# Editing an antibody Fv against a Lysinibacillus T2SS/T4P/T4SS family ATPase

Target, a Lysinibacillus ATPase of the T2SS/T4P/T4SS family (possibly a single domain): MQNFETVVEQKCEQLLLKAYNFGASDILLVPESVHYRIYFRKYDRLLHAGELPHDLAERMISFYKFLAALDISERRKPHLYN

Starting Fv, numbered sequentially along each chain: VH: QVQLVQSGAEVRKPGASVKVSCKASGDISSSDMISWVRQAPGQGLEWMGSIILSYGEAAYAQKFQGRVTITADESTSTAYMELSSLRSEDTAIYYCARGYVYDFYFDSWGKGTLVTVSS VL: DIQMTQSPSTLSASIGDRVTITCRASEGIDNKLAWYQQKPGKAPKLLIYKASSLASGAPSRFSGSGSGTDFTLTISSLQPDDFATYYCQQVYEVRFTFGGGTKLEIK

Predicted structure:
């Protein structure tokens, strides 16, 4: 069975790629009582892009926050080489 | 259940460097985060930085940027913290702590490593 | 960085007392707050996560409440084992920050 860690990373990558392919400027993860709702902002419009279970969404947000902190710390991945 | 075993106490002179290890065993995941927190005598807790074992890159507190290097060896589930240009005010207990799978709550802690910096 | 302010810094109380410790964040952190207990000479121990969830192995007399900026840790009936220093920590953003601590002493 696929472990929880793999699902979080894959979902994060898929969500970013999906947003990029739509040309979204922003991704909004909005908590609701039983799930998070996903929106992509494109120009002045919000596009409903799906839902995520609450626990999965929380861990995805934590992962995105950690990646963002890497960039601020100047120890970011060397994407300049790729 | 995770256990974190830290390396032993260290004594250093000002200007030197120290490297402390933290080996995780038990129910550890490569997506777990290892954090370093220090506590000077009689003082509070101070976060220094964190690394996700599988990712190999660390985030740092601004205060320690440029003096601390946090690394990990995923194959041995071991994290390292190296602090350079030591000063007497760096005398403290240095803890490692674990966050479970992209969860930032420190649910397991090492026993701490005393680092003493004296002339 | 998000500043965490704990109060009081020191609290004297008797066995059996109801004790309340507060923690305030400089900006909204939703429920992303932890409480730790630290006894002299020992590592901190997680008591409360997500502001109000009791950690595995923590006694049920501990409870947490709050969201946004104002949080409390409550001990319903103080026991001898509870004399320690308590720290809050925000985990809303990665540059994690701790409160200054509250030392709970026997009266």
């Amino acid at each position: 069975m696929q472990n929880f860690e793999t699902v979080v990373e894959q979902k994060c990558e898929q969500l970013l790629l999906k947003a990029y392919n739509f040309g979204a400027s922003d991704i909004l993860l909005v908590p609701e009582s039983v799930h998070y709702r996903i929106y992509f902002r494109k120009y002045d419009r919000l596009l409903h892009a799906g839902e995520l279970p609450h626990d999965l969404a929380e861990r995805m947000i934590s992962f995105y926050k950690f990646l963002a902190a890497l960039d601020i710390s100047e120890r970011r991945k060397p994407h300049l080489y790729n | 259940q995770v256990q974190l075993v830290q390396s032993g106490a260290e004594v250093r002179k000002p200007g030197a460097s120290v490297k402390v290890s933290c080996k995780a065993s038990g129910d550890i995941s490569s997506s777990d985060m290892i954090s370093w927190v220090r506590q000077a005598p009689g003082q509070g807790l101070e976060w220094m930085g964190s690394i996700i074992l599988s990712y190999g890159e660390a985030a740092y507190a601004q205060k320690f940027q440029g003096r601390v290097t946090i690394t990990a060896d995923e194959s041995t589930s071991t994290a390292y913290m190296e602090l350079s240009s030591l000063r007497s005010e760096d005398t403290a207990i240095y803890y490692c702590a674990r966050g479970y799978v992209y969860d930032f709550y420190f649910d397991s802690w090492g026993k701490g490593t005393l680092v003493t910096v004296s002339s | 960085d998000i500043q965490m302010t704990q109060s009081p810094s020191t609290l004297s109380a008797s066995i059996g007392d109801r004790v309340t410790i507060t923690c305030r964040a400089s900006e909204g952190i939703d429920n992303k707050l932890a409480w730790y207990q630290q006894k002299p000479g020992k590592a901190p121990k997680l008591l409360i996560y997500k502001a109000s969830s009791l950690a595995s192995g923590a006694p049920s007399r501990f409870s947490g409440s709050g969201s946004g900026t104002d949080f409390t840790l409550t001990i319903s009936s103080l026991q001898p084992d509870d004399f320690a220093t308590y720290y809050c920590q925000q985990v809303y953003e990665v540059r994690f920050t701790f409160g200054g601590g509250t030392k709970l002493e026997i009266k």

All structures and binding outcomes here come from prediction, and none is measured.

## The CDR3 loops and heavy-chain position 55

Trial 1 combines heavy-chain Tyr102Trp with light-chain Tyr92Ile, and the modelled interaction gets weaker than in the starting design. Originally, heavy-chain Tyr102 lies against target Val8, Glu9 and Phe63 and hydrogen-bonds to Glu9, while the backbone of light-chain Tyr92 bonds to target Lys65. The variant cannot be placed reliably. Tryptophan is bulkier and lacks the hydroxyl, but either edit could be responsible.

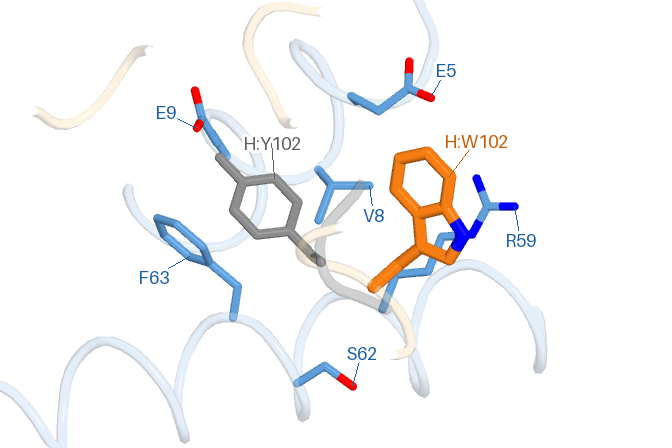
Heavy-chain Tyr102Trp beside target Val8, Glu9 and Phe63, with the old side chain gray, the new one orange and target residues blue. These views use one predicted model apiece and draw its polar contacts as dashes; the text goes by what most predictions agree on, which may be fewer bonds.

Trial 2, heavy-chain Tyr55Arg and Asp103Val, leaves the modelled interaction about the same. Position 55 trades target Leu67 and Leu70 for Phe63, and position 103 only grazes target Arg59 either way. Heavy-chain Ser31 loses its hydrogen bond to target Glu9. The new packing may offset these losses.

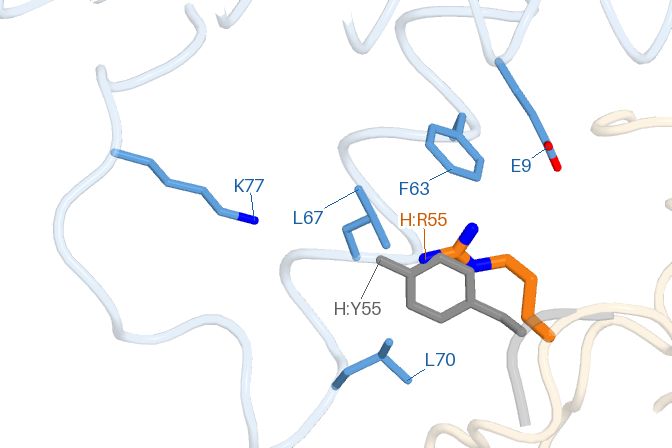
Heavy-chain Tyr55Arg with target Phe63, Leu67 and Leu70.

With heavy-chain Tyr55Glu alone in trial 3, the modelled interaction again holds level. Glutamate gives up both target leucines and scarcely reaches target Phe63. Since either charge is tolerated, the tyrosine's packing seems to contribute little in this pose.

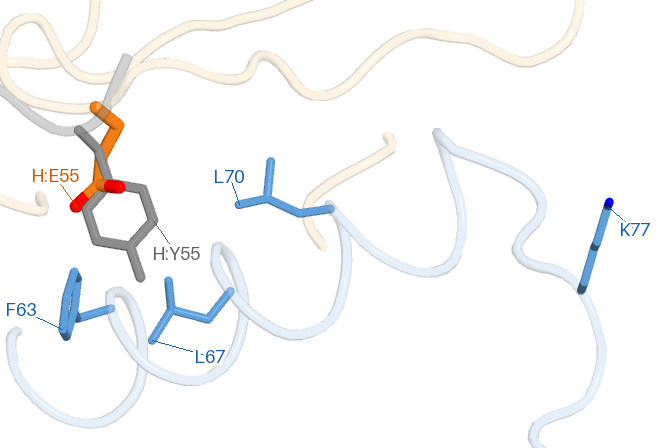
Heavy-chain Tyr55Glu near target Phe63, Leu67 and Leu70.

Light-chain Tyr92Thr, in trial 4, weakens the modelled interaction. No dependable pose emerges, so the fate of the backbone bond to target Lys65 is unknown. Threonine, like the isoleucine of trial 1, branches close to the backbone and might disturb the loop shape that presents this bond.

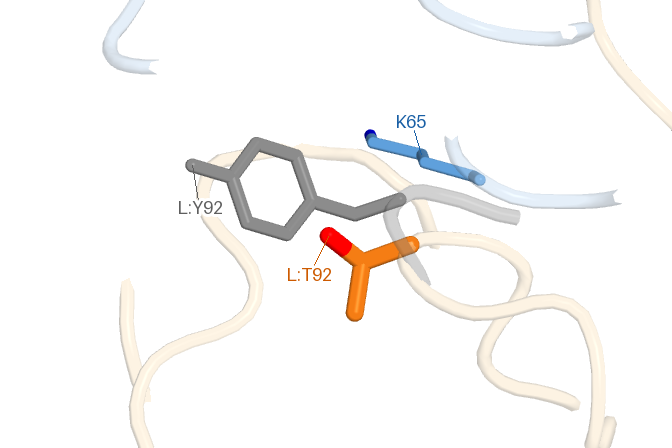
Light-chain Tyr92Thr beside target Lys65.

Trial 5 makes heavy-chain Tyr100Met, with little change in the modelled interaction. The backbone bond to target Arg59 disappears, and methionine finds no lasting partner. Heavy-chain Ser29 and Ser31 lose their bonds to target Glu5 and Glu9, respectively. Heavy-chain Tyr102 shifts its packing from target Glu9 to Glu5, and Tyr55 gains target Phe63, perhaps compensating. The starting design remains the running best.

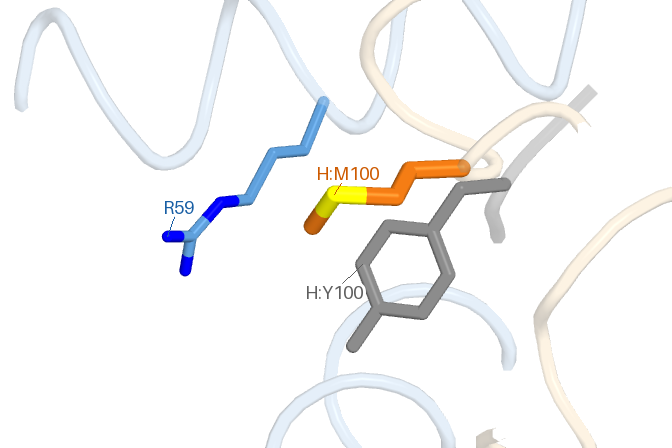
Heavy-chain Tyr100Met beside target Arg59.

In trial 6, heavy-chain Val101Glu makes the modelled interaction stronger and enters the running best. Valine packs against target Glu5 and bonds through its backbone to target Arg59, whereas glutamate only brushes Arg59. The pose shifts: heavy-chain Ser54 now bonds to target Glu9, while heavy-chain Tyr55 and Ala59 reach target Phe63 and Phe66, respectively. Heavy-chain Ser29, Ser31 and Tyr100 lose their hydrogen bonds. Attraction to the arginine plausibly helps, though the gain may owe more to this repositioning.

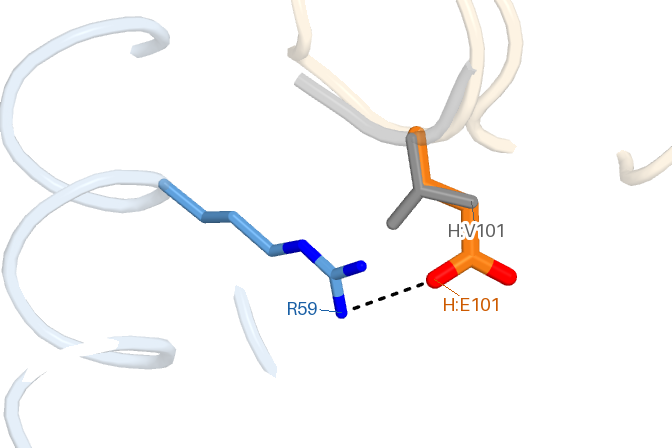
Heavy-chain Val101Glu near target Arg59, with the old binder laid onto the new pose.

Trial 7 pairs heavy-chain Tyr55Phe with light-chain Tyr92Glu. The modelled interaction strengthens, and both edits carry forward. Without the hydroxyl, the ring at 55 keeps target Phe63 and Leu67, leaves Leu70 and adds Gln2, Phe4 and Glu9, suggesting a better fit in a largely nonpolar patch. Light-chain Glu92 retains the backbone bond to target Lys65 and adds a salt bridge with it. Heavy-chain Glu57 gains target Gln2, but heavy-chain Met33 leaves target Phe66 and light-chain Lys32 loses its salt bridge with target Glu58. Neither edit can be credited alone.

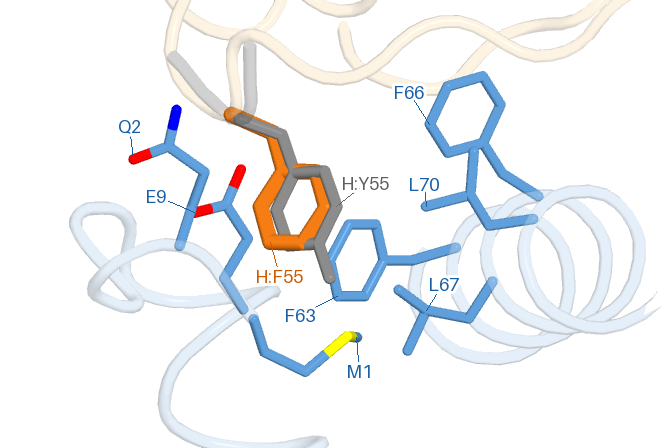
Heavy-chain Tyr55Phe among target Gln2, Glu9, Phe63, Phe66, Leu67 and Leu70.

## Around target Ser62 and Lys65

Heavy-chain Phe104Tyr and light-chain Val94Ala make up trial 8, and the modelled interaction weakens. The ring at 104 gains a hydrogen bond to the backbone of target Ser62 but stops packing against target Lys65. Light-chain Ala94 keeps only target Phe66, where valine also covers Lys65 and Ala69. Although heavy-chain Met33 regains target Phe66, the lost nonpolar cover probably outweighs the additions.

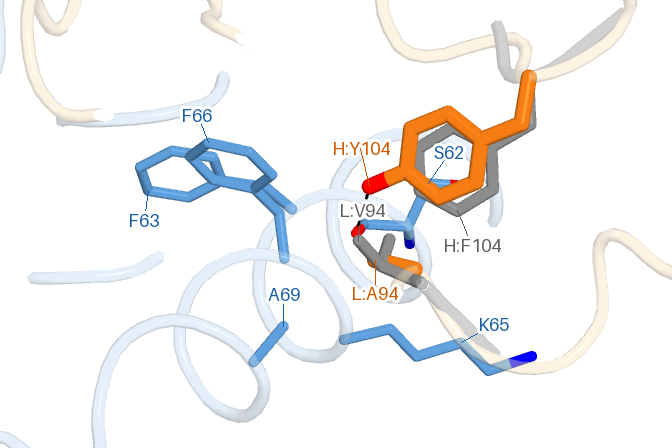
Heavy-chain Phe104Tyr and light-chain Val94Ala with target Ser62, Lys65, Phe66 and Ala69.

Trial 9 tests heavy-chain Tyr102His alone, and the modelled interaction becomes much weaker. In the running best, tyrosine hydrogen-bonds to target Thr6 and Glu9 and rests against Val8, Glu9, Arg59 and Phe63. Histidine keeps only the Arg59 packing and a backbone bond to target Ser62. It appears too short to span the site, and a new contact between heavy-chain Phe55 and target Phe66 does not make up the difference.

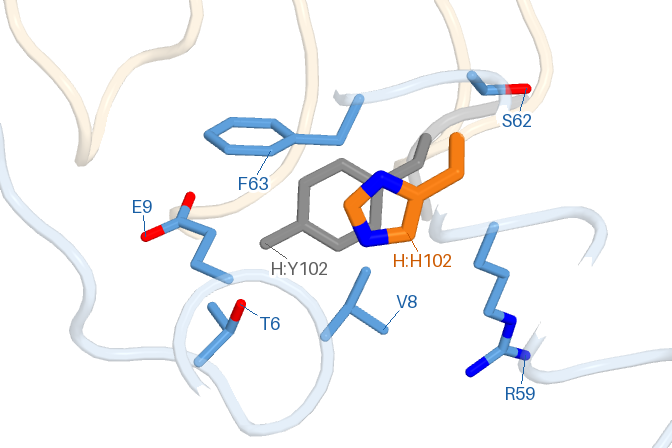
Heavy-chain Tyr102His amid target Thr6, Val8, Glu9, Arg59, Ser62 and Phe63.

## The CDR1 loops and heavy-chain position 57

Trial 10 brings heavy-chain Ile28Thr and Ser31Gln together with light-chain Asp30Ser and Lys32Glu. The modelled interaction is stronger, and all four join the running best. The longer heavy-chain Gln31 packs against target Thr6, which serine hardly reaches. Light-chain position 32 stays at the fringe of target Lys65, where reversing its charge may relieve repulsion. Heavy-chain 28 and light-chain 30 make no consistent contact before or after. Heavy-chain Met33 returns to target Phe66, and Tyr102 loses its backbone bond to target Ser62. The individual contributions remain unresolved.

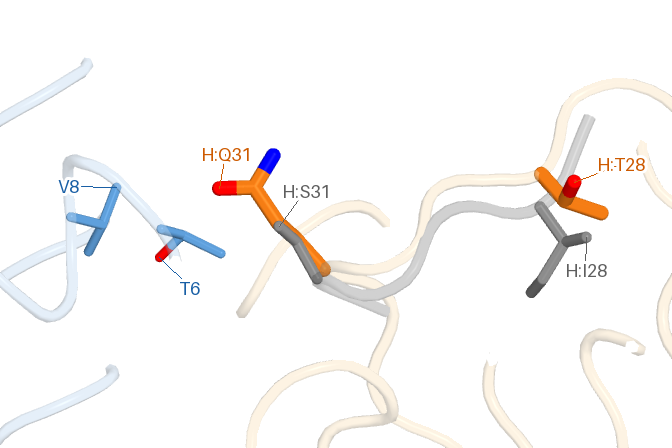
Heavy-chain Ser31Gln and Ile28Thr near target Thr6 and Val8.

Trial 11, heavy-chain Glu57His, makes no clear difference to the modelled interaction and is not kept. Both side chains lie against target Gln2, so this contact apparently needs no negative charge.

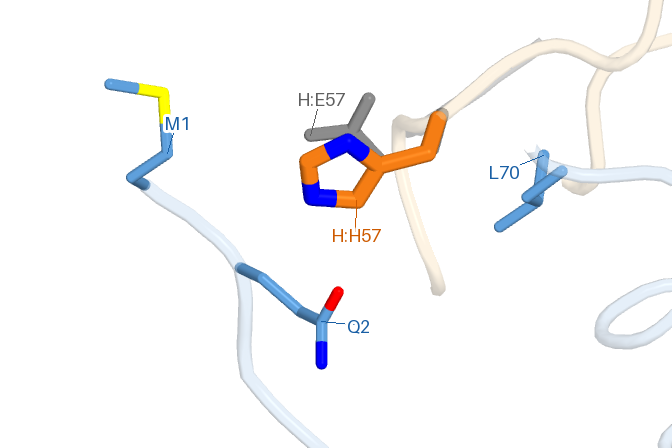
Heavy-chain Glu57His near target Met1, Gln2 and Leu70.

## CDR-H2 and CDR-H3 across the target helices

Trial 12 introduces heavy-chain Phe55Leu, Tyr100Phe, Glu101Met and Tyr102Trp, and the modelled interaction is far weaker. Phe55 by now stretches from target Gln2 and Phe4 across to Leu70, but leucine retains only Phe66. Methionine at 101 touches target Phe63 in place of the salt bridge that Glu101 has formed with target Arg59. Trp102 packs against target Phe4 and Arg59 without the bonds to Thr6 and Glu9. Position 100 loses a marginal contact with Arg59, and heavy-chain Ser54 lets go of target Glu9. Several of these losses probably add up.

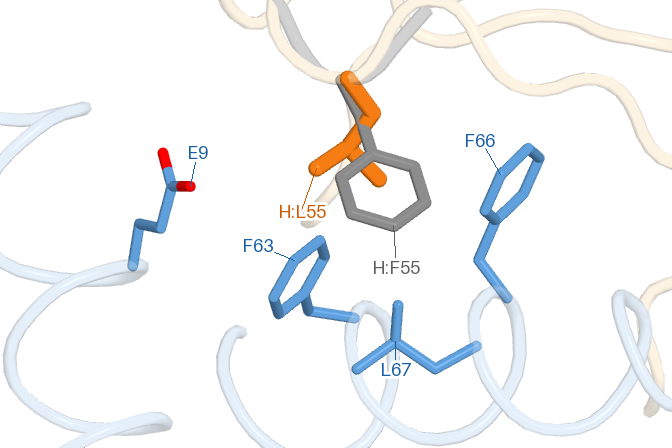
Heavy-chain Phe55Leu with target Glu9, Phe63, Phe66 and Leu67, the old binder laid onto the new pose.

After heavy-chain Ser50Val and Phe104Lys in trial 13, the modelled interaction weakens sharply. In the running best, Ser50 skims target Phe66 and Phe104 covers target Ser62 and Lys65. The variant has no trustworthy pose, so repulsion between the two lysines is only a possible cause.

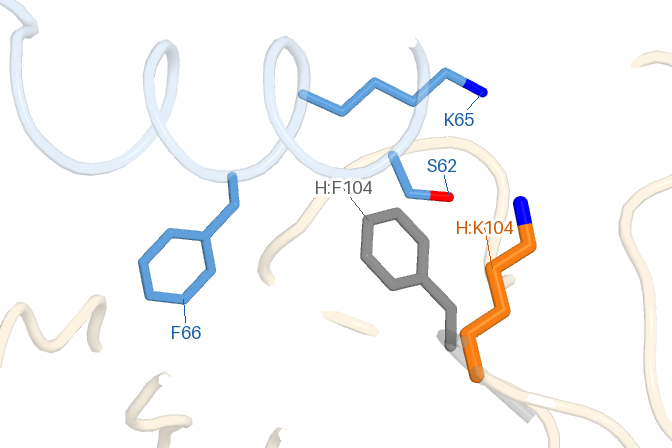
Heavy-chain Phe104Lys near target Ser62, Lys65 and Phe66, with the variant laid onto the earlier design's pose.

Trial 14 combines heavy-chain Ile52Gln, Ser54Tyr and Tyr102Ser with light-chain Glu92Ala, giving a much weaker modelled interaction. The pose is again uncertain. The edits remove the isoleucine lying against target Phe63 and Phe66, the serine and tyrosine that bond to target Glu9, and the charge paired with target Lys65. Trial 9 makes Tyr102Ser a suspect, but the others may also cost.

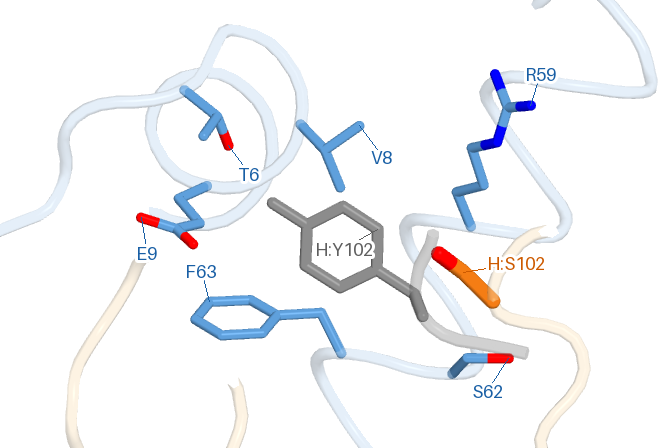
Heavy-chain Tyr102Ser with target Thr6, Val8, Glu9 and Phe63, the variant laid onto the earlier design's pose.

For heavy-chain Glu57Leu and Phe104Lys in trial 15, the modelled interaction is substantially weaker. Position 57 moves from target Gln2 to Leu70, and heavy-chain Phe55 loses target Glu9. Lys104 replaces aromatic packing with a positive charge close to target Lys65. This supports the repulsion suspected in trial 13, although Phe104Lys is never tested alone.

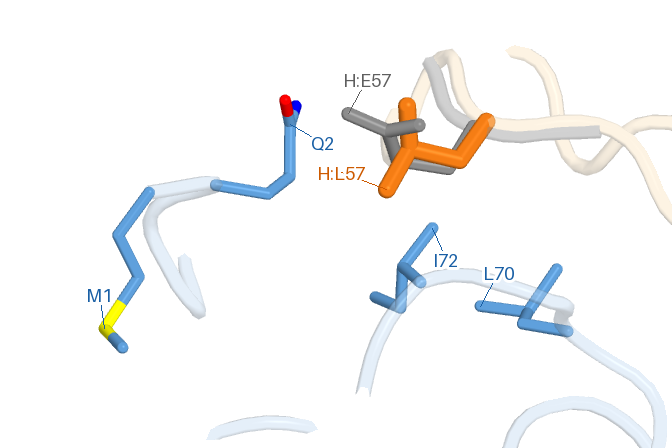
Heavy-chain Glu57Leu near target Gln2 and Leu70.

## The whole interface

The overall best comes from trial 10. It carries heavy-chain Ile28Thr, Ser31Gln, Tyr55Phe and Val101Glu, plus light-chain Asp30Ser, Lys32Glu and Tyr92Glu. Its modelled interaction is far stronger than the starting design's, and its predicted interface is moderately confident.

Final Fv: VH: QVQLVQSGAEVRKPGASVKVSCKASGDTSSQDMISWVRQAPGQGLEWMGSIILSFGEAAYAQKFQGRVTITADESTSTAYMELSSLRSEDTAIYYCARGYEYDFYFDSWGKGTLVTVSS VL: DIQMTQSPSTLSASIGDRVTITCRASEGISNELAWYQQKPGKAPKLLIYKASSLASGAPSRFSGSGSGTDFTLTISSLQPDDFATYYCQQVEEVRFTFGGGTKLEIK

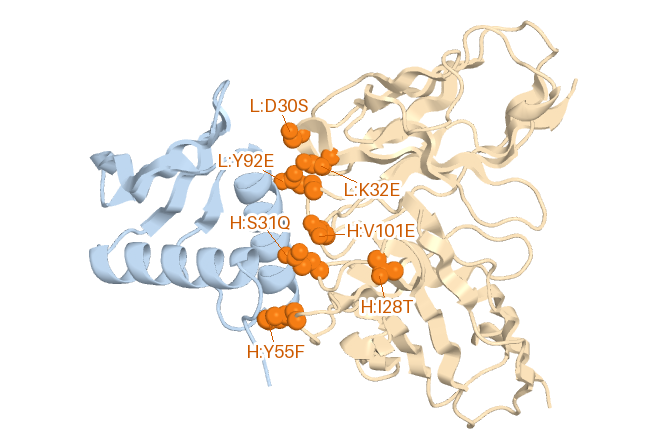
The final complex, with the target pale blue, the binder pale orange and side chains that differ from the start as orange spheres.

The predictions favor nonpolar cover over target Phe63, Phe66, Leu67, Ala69 and Leu70, shared among heavy-chain Met33, Ile52, Phe55 and Ala59 and light-chain Val94. They favor tyrosine at heavy-chain 102, whose ring and hydroxyl link target Thr6, Val8 and Glu9 with Arg59 and Phe63, while heavy-chain Ser54 also bonds to Glu9. Glutamates suit heavy-chain 101, opposite target Arg59, and light-chain 92, opposite target Lys65, with phenylalanine at heavy-chain 104 covering Ser62 and Lys65.

The predictions argue against replacing heavy-chain Tyr102 or putting a beta-branched residue at light-chain 92. More tentatively, since these edits come only in combinations, they disfavor a positive charge at heavy-chain 104 and smaller side chains in place of heavy-chain Phe55 or light-chain Val94.